The target is ferrous iron transport protein A from Eubacteriales, possibly a single domain of it. The site runs across several strands and their connecting loops, flanked by helices. The binder is a nanobody, numbered sequentially along its chain.

Target sequence: MQTSLFSLNQLAIGQKAQIVNVEALGPLMPRMLDLGAINGTPIEALHRSPTGDPTAYFIRGTVIALRQEDAQKIVIQSFLP

Starting nanobody: QVQLQESGGGLVQAGESLRLSCAASGGTSSILLMGWFRQAPGKEREFVASIFVSGGSTYAMDFVKGRFTISRDNSKNTLYLQMNSLKPEDTAVYYCAATLFSYRRGEIKDFDYWGQGTQVTVSS

Predicted structure:
């Protein structure tokens, strides 16, 4: 089975993925880990601000908003069955 | 800091409508995203819908899609949830929430605020 790695900002609205890691977030990393944003955690892109940034994501039963510059530092992969 | 107060809950019959309100006060200019969550007896709190404060892009979960509409009145700093075609399964305490996450990069402080909740009971 082939699995490709992407950045979270590449996830289209309405699509789901699994988090691979958040290590590149720097100061935001502890907050994301507190949310449970660890390897295998599902994440979904819900909707985007009318100006095109930020995007709202569903993760671990809650909703967060991330700007593209932060979302691009989160590694994701296709959701495996 | 940011304070959220829900109102508009109550007892209704299946098929009826309710509109919930959430008044936001204290430091509201920094709020980025608002949302509604609910918690049924014996269940975990679950996300219902969200709206960006600026410009009003919205999302609602599939289990309420088409029945619930989230909206916001900028002049009153008030969030609404219009709940139509209510079902007994919608019975829960409904919570208003607000977040500042990612708004101030590198200086994330308190970014999740919650109201006290308002009870919605839908009888068959």
């Amino acid at each position: 089975m082939q699995t490709s790695l992407f950045s979270l900002n590449q996830l289209a609205i309405g699509q789901k993925a699994q988090i691979v890691n958040v290590e590149a977030l720097g100061p935001l990393m502890p907050r994301m880990l507190d949310l449970g944003a660890i390897n295998g955690t599902p994440i979904e892109a819900l909707h985007r601000s009318p100006t095109g940034d930020p995007t709202a994501y569903f993760i671990r039963g809650t909703v967060i908003a991330l700007r593209q510059e932060d979302a691009q530092k989160i590694v994701i992969q296709s959701f495996l069955p | 800091q940011v304070q959220l107060q829900e109102s508009g809950g109550g007892l209704v019959q299946a098929g009826e409508s309710l509109r919930l309100s959430c008044a936001a006060s204290g430091g509201t200019s920094s709020i980025l995203l608002m949302g509604w969550f609910r918690q049924a007896p014996g269940k975990e709190r679950e996300f219902v819908a969200s709206i960006f404060v600026s410009g009003g892009s919205t999302y609602a979960m599939d289990f309420v899609k088409g029945r619930f509409t989230i909206s916001r009145d900028n002049s009153k700093n008030t969030l609404y949830l219009q709940m139509n075609s209510l079902k007994p399964e919608d019975t829960a305490v409904y919570y208003c929430a607000a977040t500042l996450f990612s708004y101030r990069r590198g200086e994330i402080k308190d970014f999740d605020y919650w109201g006290q909740g308002t009870q919605v009971t839908v009888s068959s």

Every structure and effect here is computed, and nothing comes from a binding measurement. Mutations are always in the nanobody, and each variant is compared with the template, the best design so far.

Problem. L32 in CDR1 rests on target P54, while R105 in CDR3 has no steady partner. What does L32W/R105Y do?

Solution. It is predicted to weaken binding. The variant cannot be placed reliably on the target, so contacts offer no explanation.

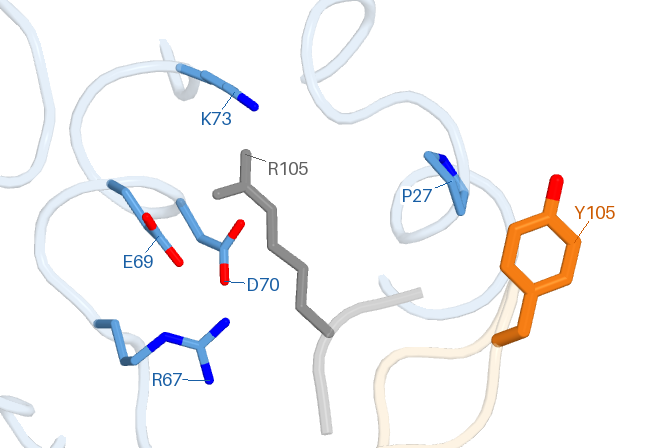
R105Y, overlaid on the template's pose, with the old side chain gray, the new one orange, and target P27, R67, E69, D70 and K73 blue. These views use one predicted model apiece and draw its polar contacts as dashes; the text goes by what most predictions agree on, which may be fewer bonds.

Problem. In CDR2, S54 grazes target S49 and P50, and T58 grazes target H47. D110 in CDR3 makes no lasting contact. How does S54D/T58S/D110I fare?

Solution. It is expected to enhance affinity greatly and becomes the template. The pose shifts, leaving I110 at the edge of target R31, V63 and I64. Binder I108 takes over from F101 on the patch around target M32 and I64, and binder M61 meets target F58, while binder L33, F37 and F52 lose some packing. Removing a charge beside a hydrophobic surface plausibly helps, though no mutation is isolated.

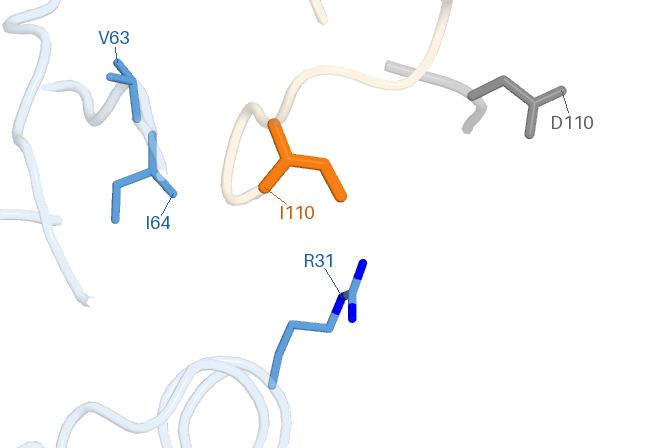
D110I near target R31, V63 and I64, with the old binder overlaid on the new pose.

Problem. L32 still rests on target P54, S58 skims target H47, and F101 now skims target R67. What follows from L32V/S58G/F101W?

Solution. Predicted binding is essentially unchanged. The new residues touch the same partners lightly, and binder F52 regains target T55. Binder S57 loses its hydrogen bonds, and the contacts do not show why this is tolerated.

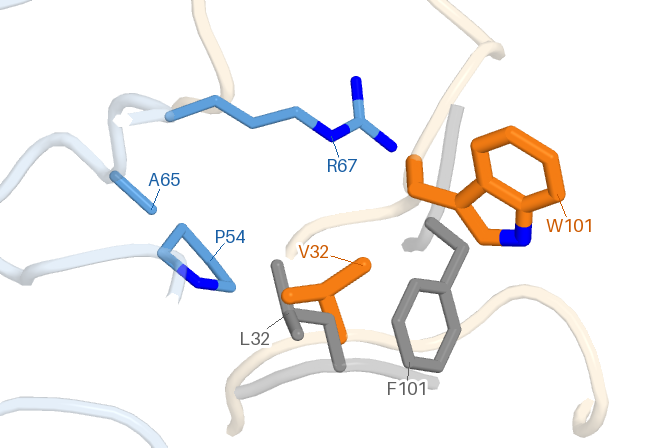
L32V/F101W beside target P54, A65 and R67.

Problem. S57 hydrogen-bonds to target H47 and the R48 backbone and lies against target P50. F101 brushes target R67. Does S57T/F101D matter?

Solution. It is computed to be about neutral. T57 keeps most of serine's interactions but loses a bond to target H47, while D101 forms a salt bridge with target R67. The two effects may cancel, or both may be small.

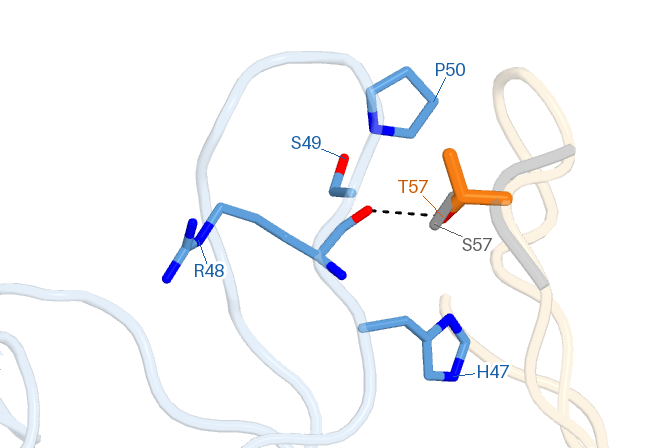
S57T with target H47, R48, S49 and P50.

Problem. Y59 lies against target L46 and H47, and F111 against target V63. What happens with Y59N/F111L?

Solution. This pair is expected to reduce affinity. Both positions keep their partners, and N59 adds a hydrogen bond to the target L46 backbone. That bond probably cannot replace the broad surface of the aromatic rings.

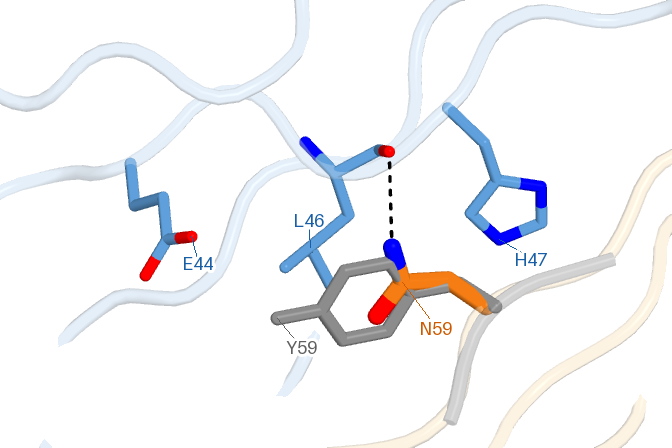
Y59N beside target E44, L46 and H47.

Problem. F52 nestles among target H47, R48, S49, P54 and A56. D54 grazes target P50 and T51, and G55 grazes target P50. What about F52W/D54P/G55N?

Solution. It is computed to be strongly unfavorable. W52 keeps those neighbors and bonds to the target R48 backbone, but binder S57 loses target R48 and P50, and binder F47 loses target L46. A larger ring, a rigid proline or the loss of a flexible glycine could each distort CDR2.

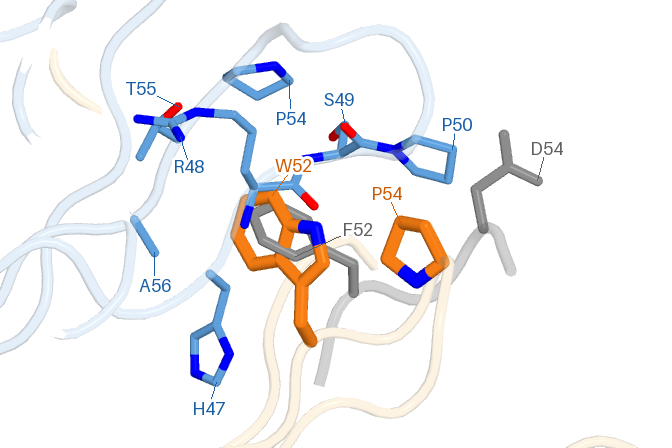
F52W/D54P with target H47 to P50 and P54 to A56.

Problem. Y59 contacts target L46 and H47, and I108 sits among target L28, R31, M32, I64 and L66. How does Y59F/I108R compare?

Solution. The variant is predicted to weaken binding. F59 preserves tyrosine's packing, but R108 retains only target L28, and binder M61 leaves target F58. A charge in a largely hydrophobic patch is the likelier cause, although the missing hydroxyl may contribute.

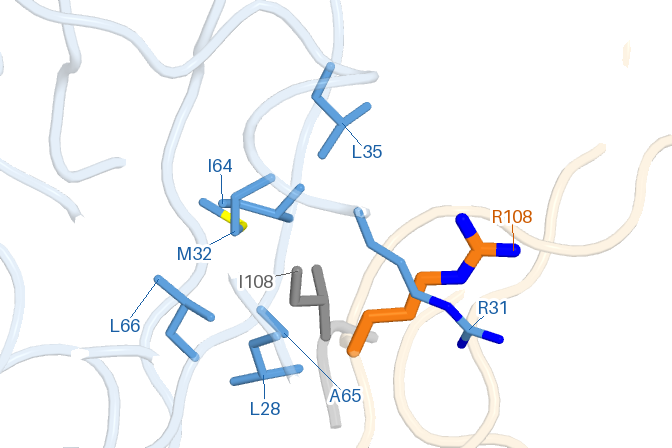
I108R with target L28, R31, M32, I64 and L66.

Problem. F52 covers the target surface around H47 and A56, while G106 lightly touches target L28 and D70. What does F52V/G106D bring?

Solution. It is expected to reduce affinity sharply. V52 reaches only target H47, binder S57 and Y59 both lose contacts, and D106 merely brushes target L28 and R31. Valine may leave a gap that loosens CDR2, with nothing gained to offset it.

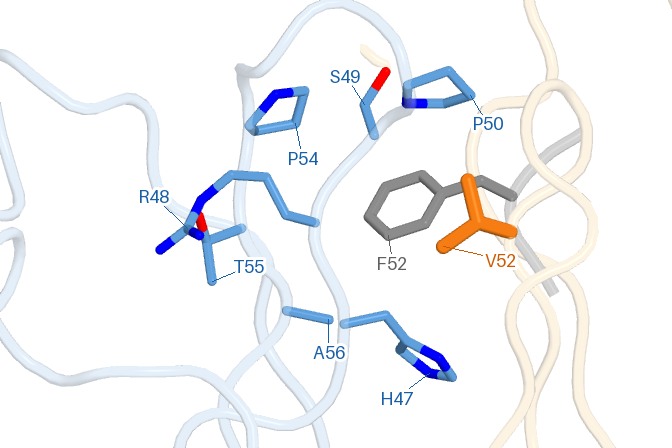
F52V with target H47, R48, S49, P54 and A56.

Problem. D54 skims target P50 and T51, and I110 skims target R31, V63 and I64. What is the effect of D54S/I110V?

Solution. Expected affinity stays about level. S54 grazes target P50, and V110 settles against target R31. Aspartate at binder position 54 seems dispensable, which points toward D110I as the source of the earlier gain.

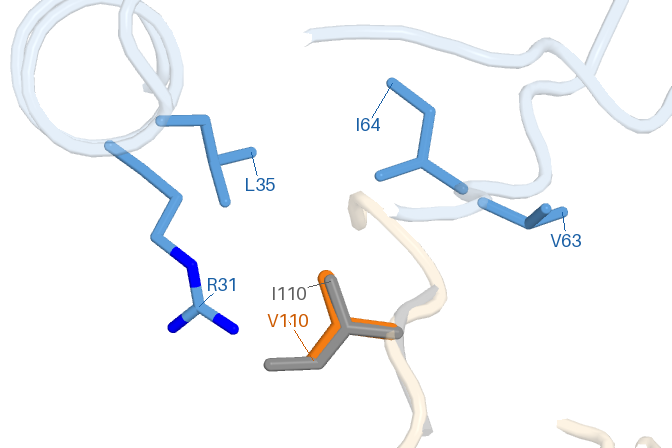
I110V near target R31, L35, V63 and I64.

Problem. S50 hydrogen-bonds to target H47, I108 fills the patch around target M32, and I110 borders it. Where does S50T/I108L/I110T lead?

Solution. The combination is computed to be unfavorable. T50 touches target H47 without the hydrogen bond, L108 holds only target R31 and M32, and T110 meets target I64. The lost bond and thinner packing may share responsibility.

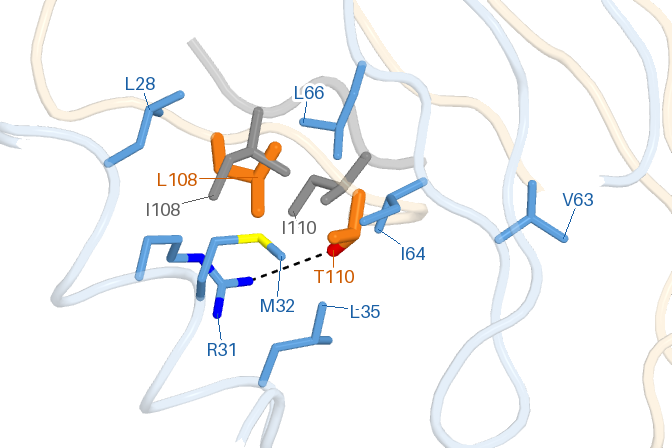
I108L/I110T with target L28, R31, M32, V63, I64 and L66.

Problem. S50 bonds to target H47, and Y59 leans on target L46 and H47. What comes of S50A/Y59N?

Solution. It is predicted to weaken binding severely, and no dependable pose emerges. Alanine lacks the hydroxyl and asparagine the ring, so target H47 presumably loses both kinds of support at once.

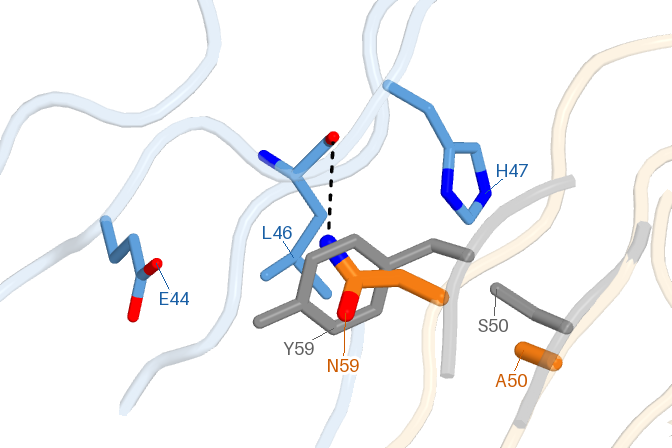
S50A/Y59N with target E44, L46 and H47.

Problem. F52 and S57 both engage target H47 and R48, the first by packing and the second by hydrogen bonds. How does F52Y/S57M behave?

Solution. It is expected to reduce affinity substantially. Y52 bonds to the backbone of target P54 and A56. M57 keeps its backbone bond to target H47 and its contact with target P50, but loses serine's other bonds. That loss, or the cost of burying tyrosine's hydroxyl, may outweigh the gains.

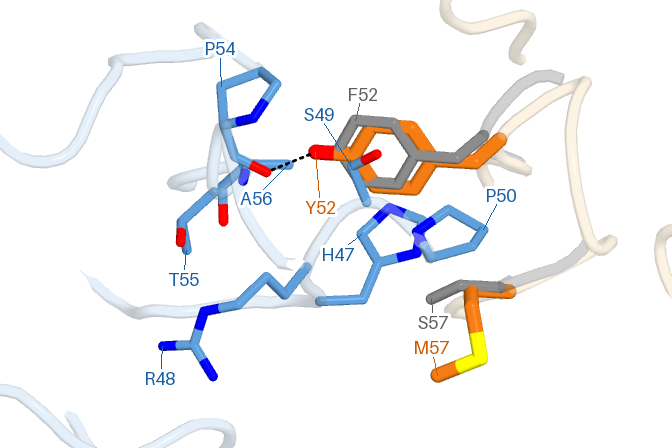
F52Y/S57M with target H47, R48, P50, P54 and A56.

Problem. F52 spans target H47, R48, S49, P54 and A56, and E107 grazes target L28 and D70. K109 lies on target A65, pairing backbones with it, close to the positive target R67. What does F52V/E107L/K109Y do?

Solution. It is computed to be roughly neutral. V52 again holds only target H47, and L107 makes light contacts. Y109 keeps the backbone pairing, lies against target P54 and A65, and hydrogen-bonds to target R67, as does the binder S102 backbone. Added contacts and relief of charge repulsion in CDR3 may offset the loss in CDR2.

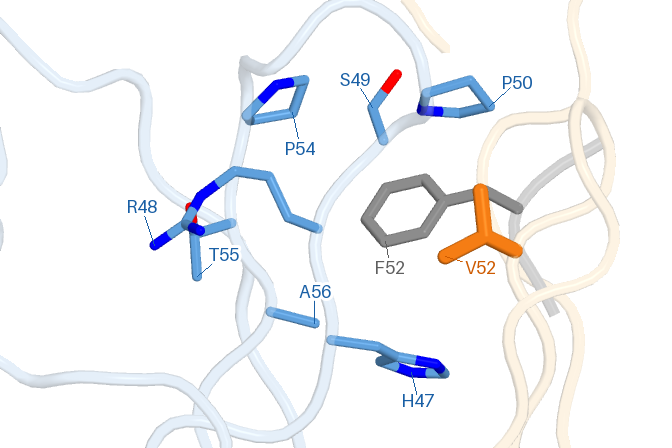
F52V beside target H47 to P50 and P54 to A56.

Problem. F52 reaches from target H47 across to P54 and A56, whereas R105 has no stable contact. What should we expect of F52I/R105E?

Solution. The pair is predicted to weaken binding. I52 keeps target H47, R48 and S49 but misses P54 and A56, and binder S57 slips off target P50. E105 finds no partner, so the missing ring is the probable cause.

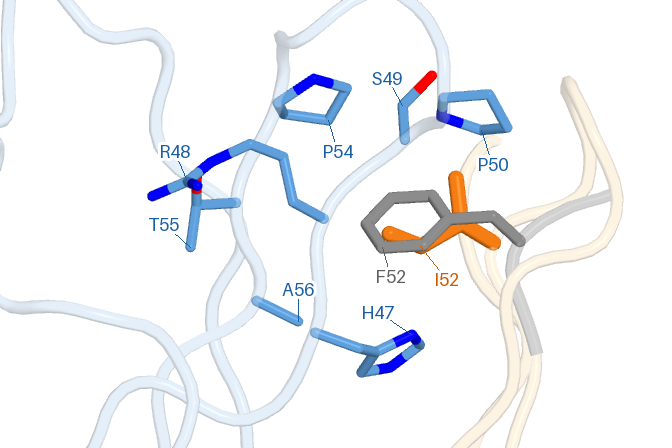
F52I with target H47, R48, S49, P54 and A56.

Problem. R104 has no regular partner, and G106 brushes target L28 and D70. Does R104D/G106S make a difference?

Solution. Predicted affinity hardly moves. D104 stays unengaged and S106 only grazes target L28, consistent with an interface that has changed little.

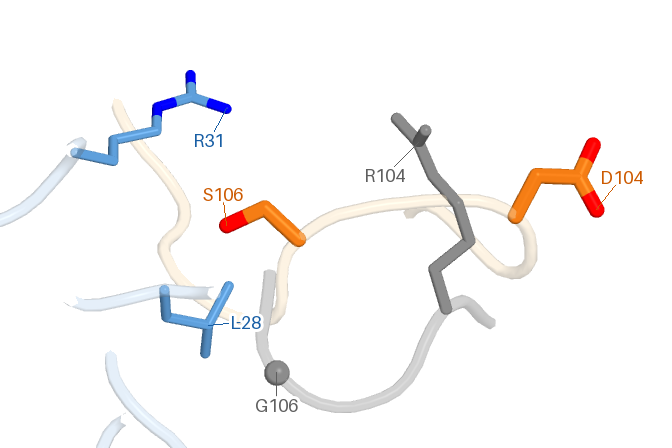
R104D/G106S with target L28 and R31, the old binder overlaid on the new pose.

Problem. F52 lies among target H47, R48, S49, P54 and A56. S57 hydrogen-bonds to target H47 and the R48 backbone and rests on target P50. What is the outcome of F52V/S57Y?

Solution. It is computed to be highly unfavorable. The modelled pose is too uncertain for contacts to explain why. Valine probably gives up much of the ring's packing, while a bulky tyrosine may not fit where serine makes its hydrogen bonds.

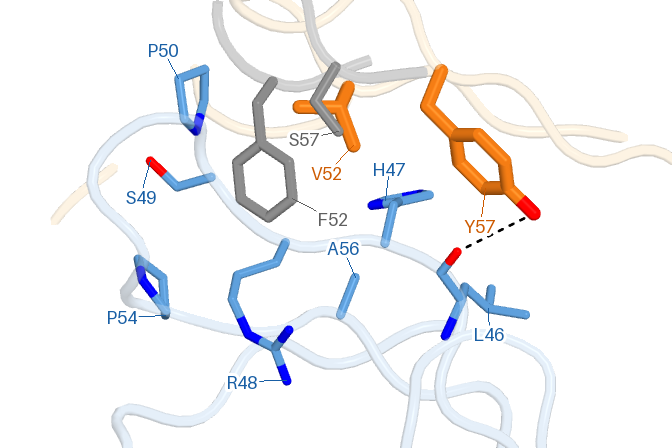
F52V/S57Y with target L46 to P50, P54 and A56.

Problem. G106 skims target L28 and D70, and K109 holds target A65 near the like charge of target R67. How does G106S/K109M turn out?

Solution. It is predicted to strengthen binding and becomes the template. M109 keeps the backbone pairing and contacts target P54, A65, L66 and R67. S106 meets target L28 and hydrogen-bonds to target D70. The backbones of binder S102 and R104 bond to target R67, and binder E107 forms a salt bridge with target R31. Since G106S brings no gain alongside R104D, swapping lysine for an uncharged chain probably lets CDR3 settle closer, perhaps with serine's help.

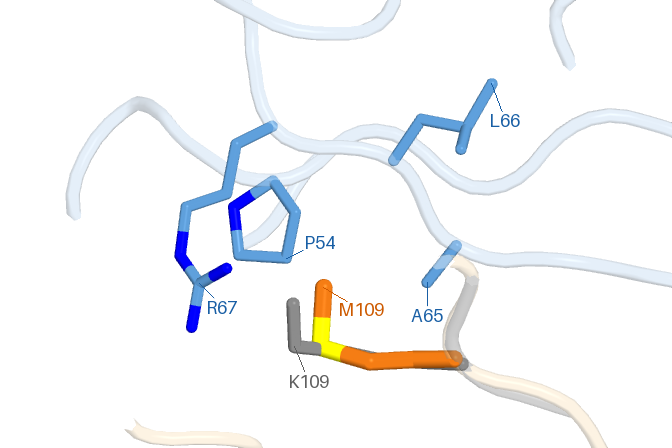
K109M with target P54, A65, L66 and R67.

Problem. F101 grazes target R67, the R104 backbone bonds to it, and R105 skirts target R67, E69 and D70. What results from F101R/R104D/R105G?

Solution. Computed binding is much the same. R101 has no steady contact, D104 keeps the backbone bond, and G105 remains peripheral. These side chains appear to matter little, even though binder E107 loses its salt bridge and binder M109 its contact with target R67.

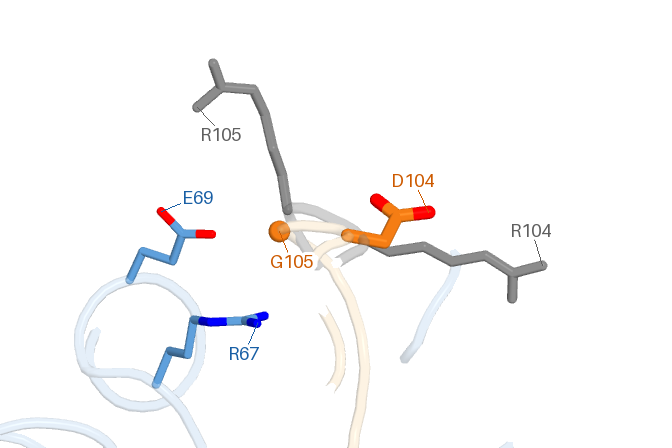
R104D/R105G near target R67 and E69.

Problem. D54 brushes target P50, the S102 backbone bonds to target R67, and I108 occupies the patch around target M32. What does D54E/S102N/I108L change?

Solution. It is expected to leave affinity about where it is. E54 and N102 keep the old contacts, and L108 covers the patch except for target L66. Binder R104, E107 and M109 lose some contacts, yet leucine seems an adequate hydrophobic substitute in this setting.

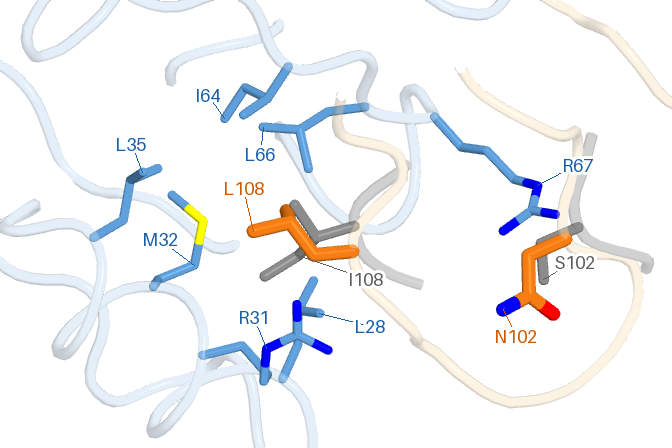
S102N/I108L with target L28, R31, M32, I64, L66 and R67.

The best design overall carries S54D/T58S/G106S/K109M/D110I. Its interface is modelled with confidence, and it is predicted to bind far more strongly than the starting nanobody.

Final nanobody: QVQLQESGGGLVQAGESLRLSCAASGGTSSILLMGWFRQAPGKEREFVASIFVDGGSSYAMDFVKGRFTISRDNSKNTLYLQMNSLKPEDTAVYYCAATLFSYRRSEIMIFDYWGQGTQVTVSS

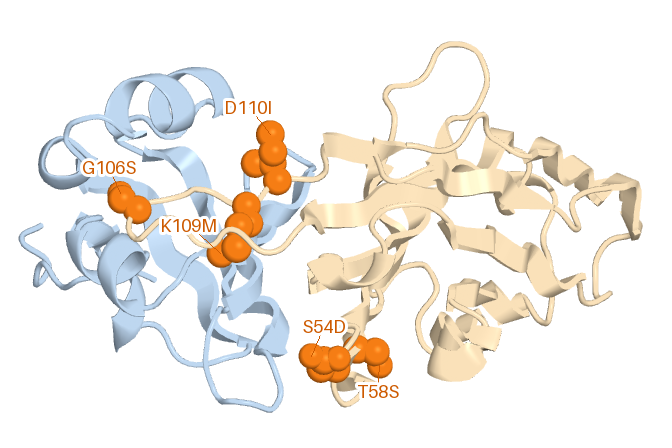
The whole final complex, with the target pale blue, the binder pale orange and the side chains that differ from the start as orange spheres.

The predictions favor a binder that grips two regions. Around target H47, they favor phenylalanine at binder position 52, tyrosine at 59, and small hydrogen-bonding side chains at 50 and 57, with serine suiting both. Framework F47 and M61 add packing around target F58.

In CDR3, they favor a branched hydrophobic residue at 108 for the patch formed by target L28, R31, M32, I64 and L66. Binder position 109 is best served by a sizeable uncharged side chain such as methionine, with its backbone paired to target A65. Isoleucine or valine suits 110, phenylalanine at 111 covers target V63, and serine at 106 can reach target D70. Binder positions 101, 102, 104 and 105 appear more permissive.

The changes to avoid, by these predictions, are a charge at binder position 108 or 110, a positive side chain at 109 beside target R67, bulk at 57, and replacement of F52 without a compensating gain elsewhere. An extra hydrogen bond seldom appears to repay the disruption of a close fit.